Student: The target is a DUF1579 domain-containing protein from Sphingomonadaceae: MTPSLALFVALQAAAPESAPPALAPELQPLAFLVGSCWRATFPGTAIVNTHCYSAMHGGRHVRNRHIVEGAPGPYSGETIFRWDPERAQIRYDYWGSDGGYSTGTVVATDDGLSFPEESYLGVRGQRLTMRAAMRDVGPEGYEGSSEMREGEGWREMWRMRFTRIGPAPAGD

The starting binder is a nanobody: DVQLQESGGGLVQAGGSLRLSCAASGSLSDYSSVGWWRQAPGKEREFVARILYDGTKDLADSVKGRFTISIDSAENTLALQMNRLKPEDTAVYYCFAFMSQYYWGQGTQVTVSS

Co-folded model of the target and the binder:
């Protein structure tokens, strides 16, 4: 569930220059992520995936940077979220450190976010369709999952618990 | 549904060889990397070898010169040729595929006796 109003007020009452900029109204569904880093561990390994979310451009964009560590040559990626006024949607672009690219949409749900359509273009020209969700959202974490389109159905690729591990760096 | 199935494990004397295979239901060439990790008893899973999307091969220092990794594109299988095996190579060997996240096989046991 969303953080309490008391927590938001306390964070916003900190020193003016240290507070993150307010998000544009259309990006408010992302607010629970912004200002924090979130981490999950791949089961049975020491491999971790850390995502940090920050506001950019006066709250007109949200940046997510993530890094997968615990293997030789870490993998990283970056997402920029924006409002698409033509389609009335939150949209994003993702770039992976291997040169892969994704684009998709985000919608709010009663307990988190849905990423119902993601188009992936790999560095070899392969095209895949994916979808994702964040559920059971609270101040300490959320459950993330992703599925890949196979034929007429969907296959779950991963499901992991992400926990808040601290503040995110500035996005600007 | 990426299904990864390892085979070729077993018991071998030190100095011997084994060849592990990993069959996949999806195209191995579509992933950012594919490879092998291993887990010895009481330890965390550790990296062994991988092939990146651009064909670059990385091997852990402990296996360089002894292990070779390859893909058979016609059979859509990943292979790990293990030569001059040592008792410290004893582990469960896991095939993986990676595309922003890891996908693991069920593992195959390799036991190297002295």

Where does it sit?

Tutor: On a patch of strands and loops. Numbering each chain sequentially, its CDR3 lies against hydrophobic target residues including F42, I47, Y75, Y120 and W158. CDR1 and CDR2 reach target P72, D98 and R124, and the framework also touches target I47 and A71. All structures and binding effects here are predicted, not measured.

Student: In the first round, binder S32 in CDR1 hydrogen-bonds to target D98. Does S32→L hurt or help?

Tutor: It hurts predicted binding badly. No reliable pose emerges, perhaps because leucine is too bulky here. S32 stays.

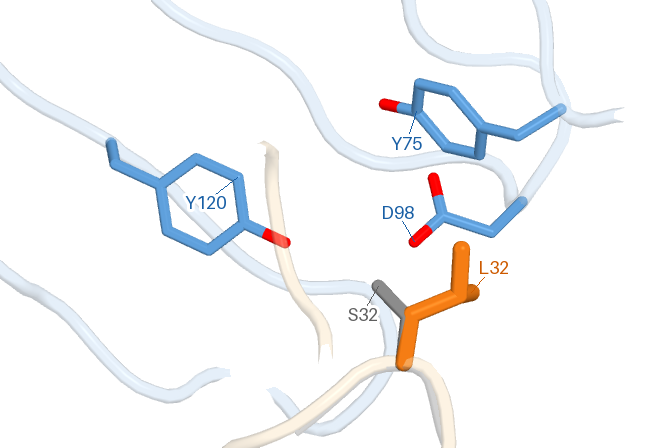
S32→L laid onto the earlier pose, with the old side chain gray, the new one orange, and target Y75, D98 and Y120 blue. Here and below, any dashes link polar atoms that lie close in one sampled model; the text counts only contacts that most of the models share.

Student: Binder R50 in CDR2 hydrogen-bonds to the backbone of target P72. Is R50→K likely to gain or lose affinity?

Tutor: It is predicted to lose affinity, and its placement becomes uncertain. Lysine keeps the charge, so arginine's reach or bonding geometry may matter. R50 stays.

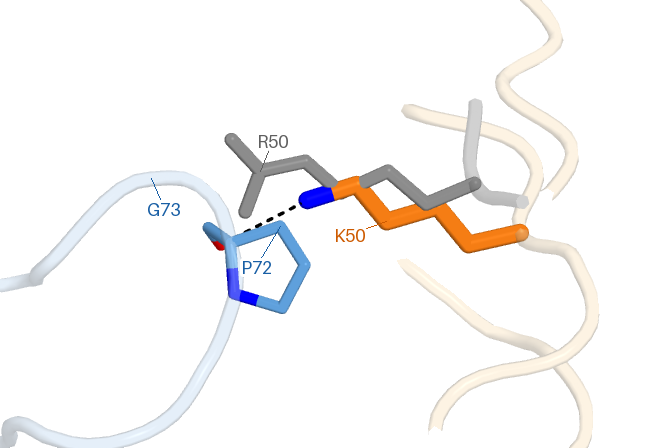
R50→K beside target P72 and G73.

Student: Binder S100 in CDR3 touches target Y75. What is the net effect of S100→K?

Tutor: A net gain in predicted binding. The lysine lies against target Y94 and Y120 and forms a salt bridge with E118. Its long stem probably suits the rings while carrying the charge to the acid. This becomes the best design so far, the base for what follows.

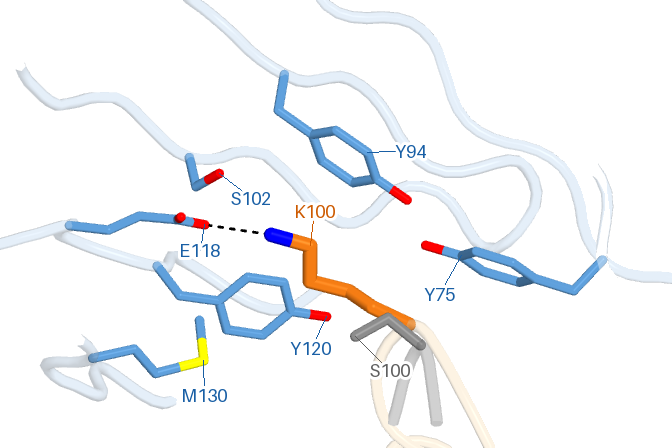
S100→K among target Y75, Y94, E118 and Y120.

Student: Binder F98 in CDR3 rests on target Y75. If we make F98→R, do we lose affinity?

Tutor: Yes, modelled affinity falls. Arginine still touches Y75, but binder Y53 loses target V123, and binder Q101 loses target F42 and W158. The ring may help seat the loops, and it stays.

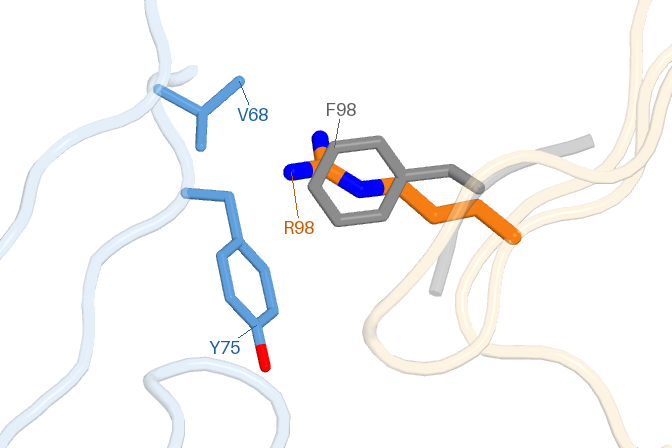
F98→R near target V68 and Y75.

Student: In CDR1, binder D30 now touches target L128, and S32 bonds to target D98. Is D30→K + S32→P harmful or helpful?

Tutor: Helpful, by prediction, and both carry forward. K30 touches target Q126 and L128, its backbone bonding to Q126, while P32 rests against target D98. Binder Y31 also gains target M148, and binder Q101 bonds to target N49. Proline may steady the loop, but neither edit can take the credit alone.

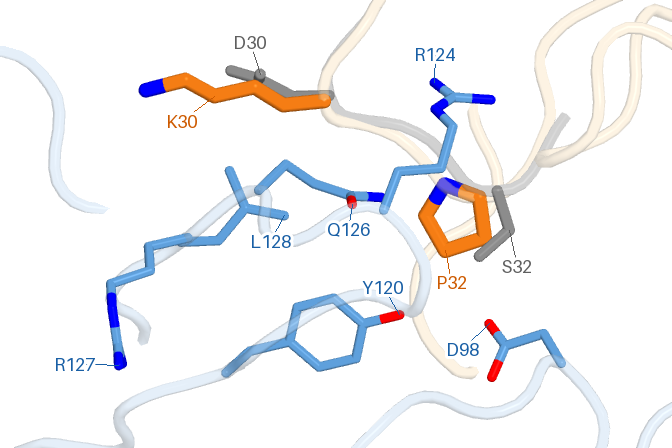
D30→K + S32→P with target D98, Y120, Q126 and L128.

Student: Binder Y102 in CDR3 nestles against target F42, I47, V68 and A71. Does Y102→L hurt or help?

Tutor: It greatly hurts computed binding, leaving no dependable pose. Leucine is hydrophobic, but probably cannot cover this patch as a flat ring does. Y102 stays.

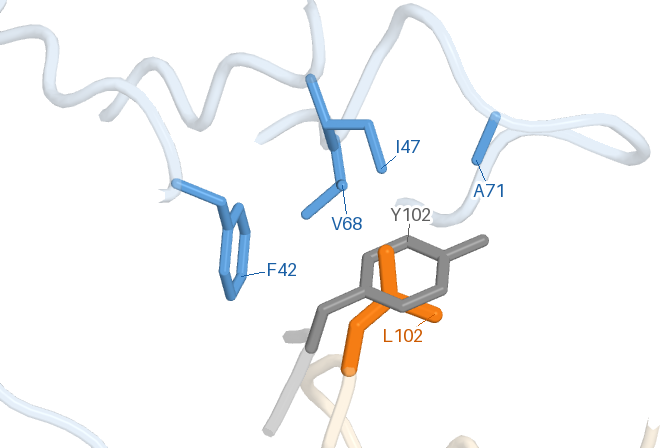
Y102→L beside target F42, I47, V68 and A71.

Student: Binder Q101 in CDR3 touches target F42 and W158 and bonds to N49. Should Q101→N gain or lose affinity?

Tutor: It is expected to gain, and is carried forward. The shorter amide keeps both aromatic neighbours but drops the hydrogen bond, and binder Y102 loses target A71. The contacts don't explain the improvement.

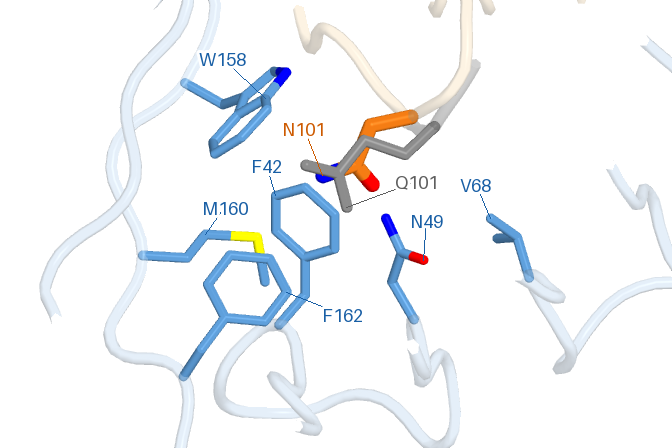
Q101→N among target F42, N49 and W158.

Student: Binder Y31 in CDR1 touches target L128 and M148, and M99 in CDR3 touches target Y120, L128 and M130. What is the net effect of Y31→F + M99→I?

Tutor: A predicted net gain, so both join the best design so far. F31 keeps target M148, loses L128 and bonds through its backbone to target R124. I99 keeps the methionine's partners and adds target M157. The pair may fit this nonpolar surface better, though their contributions can't be separated.

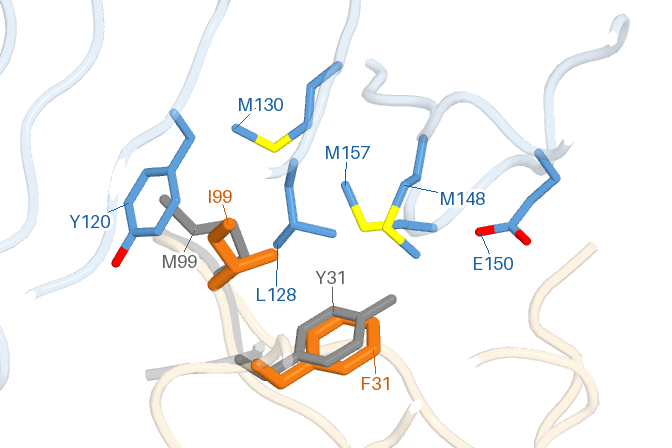
Y31→F + M99→I with target Y120, L128, M130, M148 and M157.

Student: With binder F31 contacting target M148 and R124, do we lose affinity by making F31→N?

Tutor: Yes, predicted affinity falls. Asparagine only grazes target Q126, binder K30 loses its bond to that residue, and binder P32 leaves target D98. A ring here probably helps position CDR1, so F31 stays.

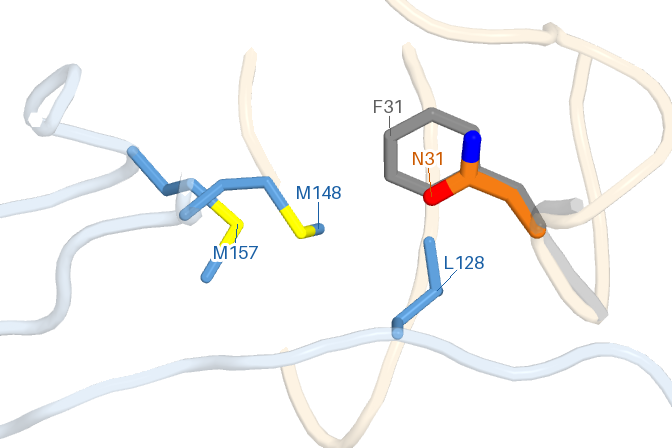
F31→N near target L128, M148 and M157.

Student: Binder P32 sits against target D98 and Y120. Is P32→R harmful or helpful?

Tutor: Very harmful in the model. Arginine touches target Y75 and even forms a salt bridge with D98, but binder F31, W37 and I99 lose contacts with target R124, G70 and M130, respectively. As with leucine, bulk may be the trouble. P32 stays.

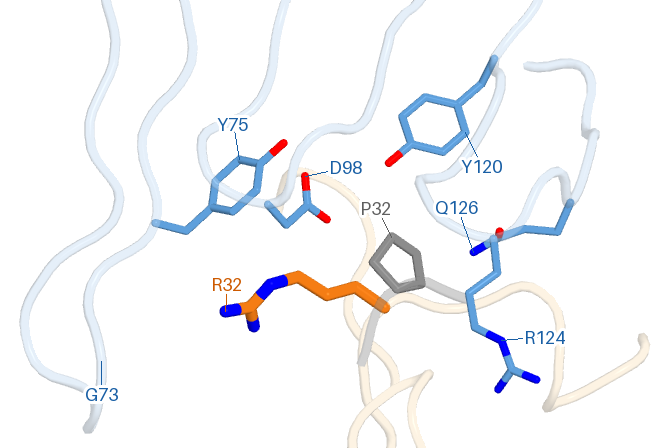
P32→R among target Y75, D98, Y120 and R124.

Student: In CDR3, binder Y102 covers target F42, I47 and V68, and Y103 touches target M157. Does Y102→M + Y103→W hurt or help?

Tutor: It hurts predicted binding severely, with no trustworthy pose, and neither edit is kept. Given the leucine result, losing the ring at 102 is the suspect, but this pair can't establish that.

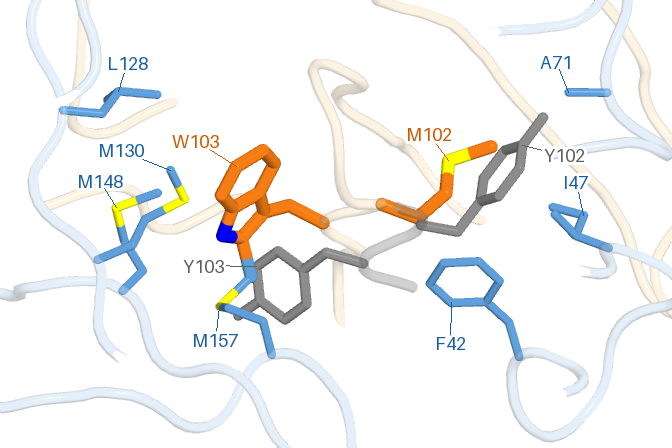
Y102→M + Y103→W with target F42, I47, M148 and M157.

Student: Binder Y53 in CDR2 touches target D98 and V123, and its backbone bonds to target R124. Is Y53→F likely to gain or lose affinity?

Tutor: Likely neither; predicted affinity holds. Those contacts persist, and binder F31 picks up target L128. The hydroxyl seems dispensable, but without a gain Y53 stays.

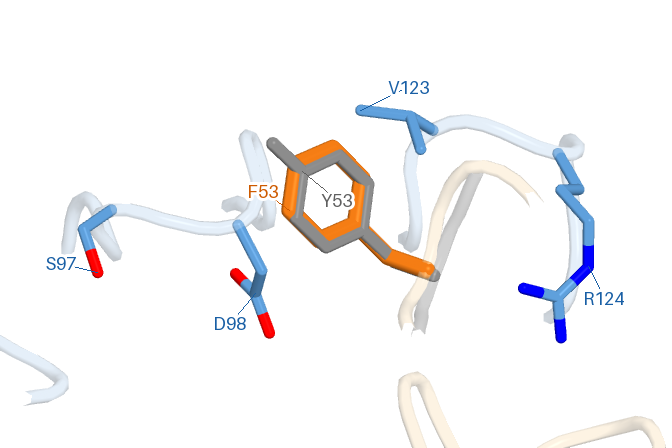
Y53→F beside target S97, D98, V123 and R124.

Student: Binder R50 bonds to target P72, and binder Y102 covers target F42, I47 and V68. What is the net effect of R50→P + Y102→V?

Tutor: A large net loss in computed binding, without a credible pose. Proline cannot donate arginine's hydrogen bond and valine has no ring, so either or both could be responsible. Both are dropped.

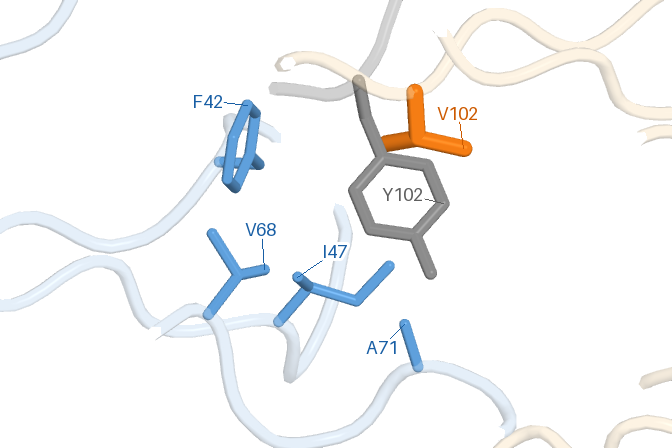
Y102→V near target F42, I47, V68 and A71.

Student: Binder Y103 leans on target M157. If we make Y103→W alone, do we lose affinity?

Tutor: No, modelled affinity is about the same, and Y103 stays. Tryptophan adds target M148, binder F31 trades its bond to target R124 for contact with L128, and binder W37 loses target G70. This points to Y102→M as the damaging half of the earlier pair.

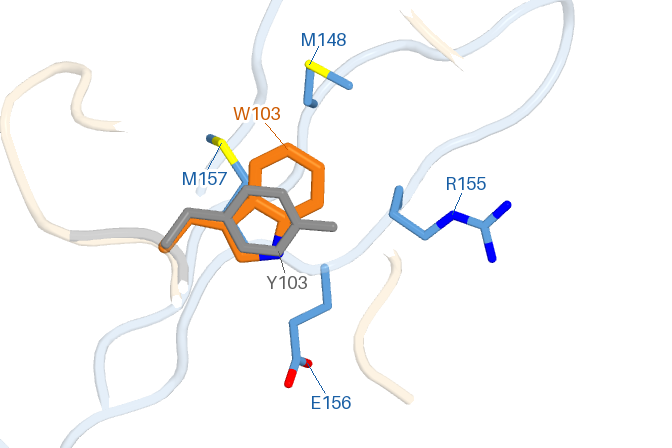
Y103→W beside target M148, R155, E156 and M157.

Student: Binder K30 contacts target Q126 and L128, and binder Y102 still covers target F42, I47 and V68. Is K30→L + Y102→T harmful or helpful?

Tutor: It is predicted to be very harmful, and the binder can't be placed reliably. Small, polar threonine probably suits that patch poorly, though K30→L may contribute. Neither is kept.

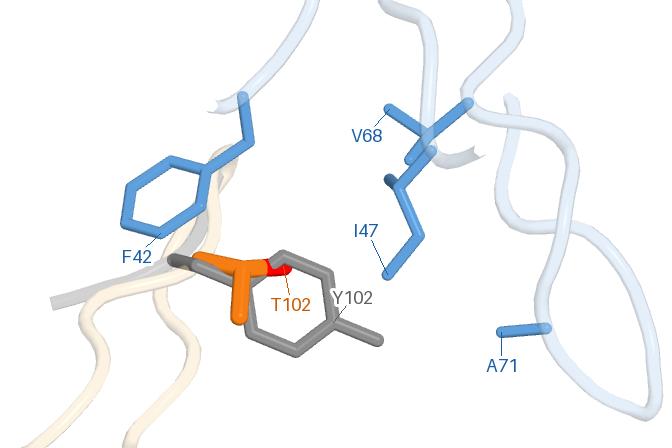
Y102→T with target F42, I47, V68 and A71.

Student: Binder K100 touches target Y94 and pairs with E118. Does going back with K100→S hurt or help?

Tutor: It hurts predicted binding greatly. Serine touches target Y75, the salt bridge is gone, and the binder takes a different pose. K100 appears to anchor the arrangement, and it stays.

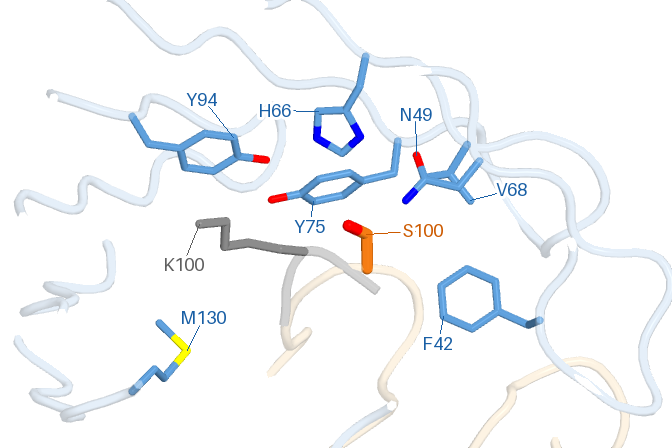
K100→S among target H66, V68, Y75 and Y94.

Student: Returning to binder Y102, on target F42, I47 and V68, should Y102→F gain or lose affinity?

Tutor: Neither; affinity is expected to hold. Phenylalanine keeps those partners. Binder F31 and R50 gain packing against target L128 and P72, respectively, while binder W37 loses target G70. The ring, rather than the hydroxyl, seems to be what matters. Y102 stays.

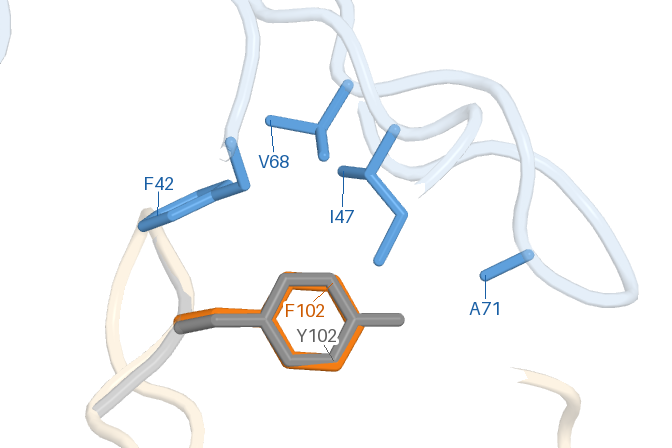
Y102→F beside target F42, I47, V68 and A71.

Student: Which design is best overall?

Tutor: The one carrying D30→K + Y31→F + S32→P + M99→I + S100→K + Q101→N. It is predicted to bind far better than the start, with a confidently modelled interface: DVQLQESGGGLVQAGGSLRLSCAASGSLSKFPSVGWWRQAPGKEREFVARILYDGTKDLADSVKGRFTISIDSAENTLALQMNRLKPEDTAVYYCFAFIKNYYWGQGTQVTVSS

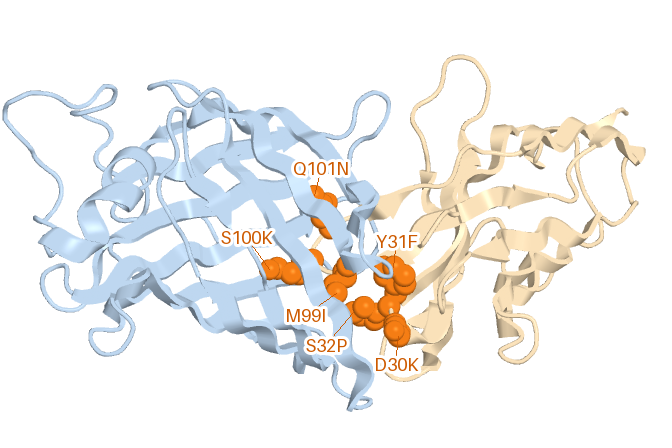
The final complex, with the target pale blue, the binder pale orange and side chains that differ from the start as orange spheres.

Student: So what does this target want from a binder?

Tutor: The predictions favor a CDR3 with lysine at 100 to reach target E118, and tyrosine or phenylalanine at 102 to cover target F42, I47 and V68. Around these, they favor binder F98 on target Y75, a hydrophobic 99 against target L128 and M130, and asparagine over glutamine at 101.

Elsewhere in the binder, they favor an aromatic 31, a compact 32 and arginine at 50 for the backbone of target P72. Binder positions 53 and 103 each tolerate the aromatic swap tried. They argue against losing the ring at 31, 98 or 102, cutting 100 back to serine, or putting a bulky residue at 32, even one that offers a salt bridge.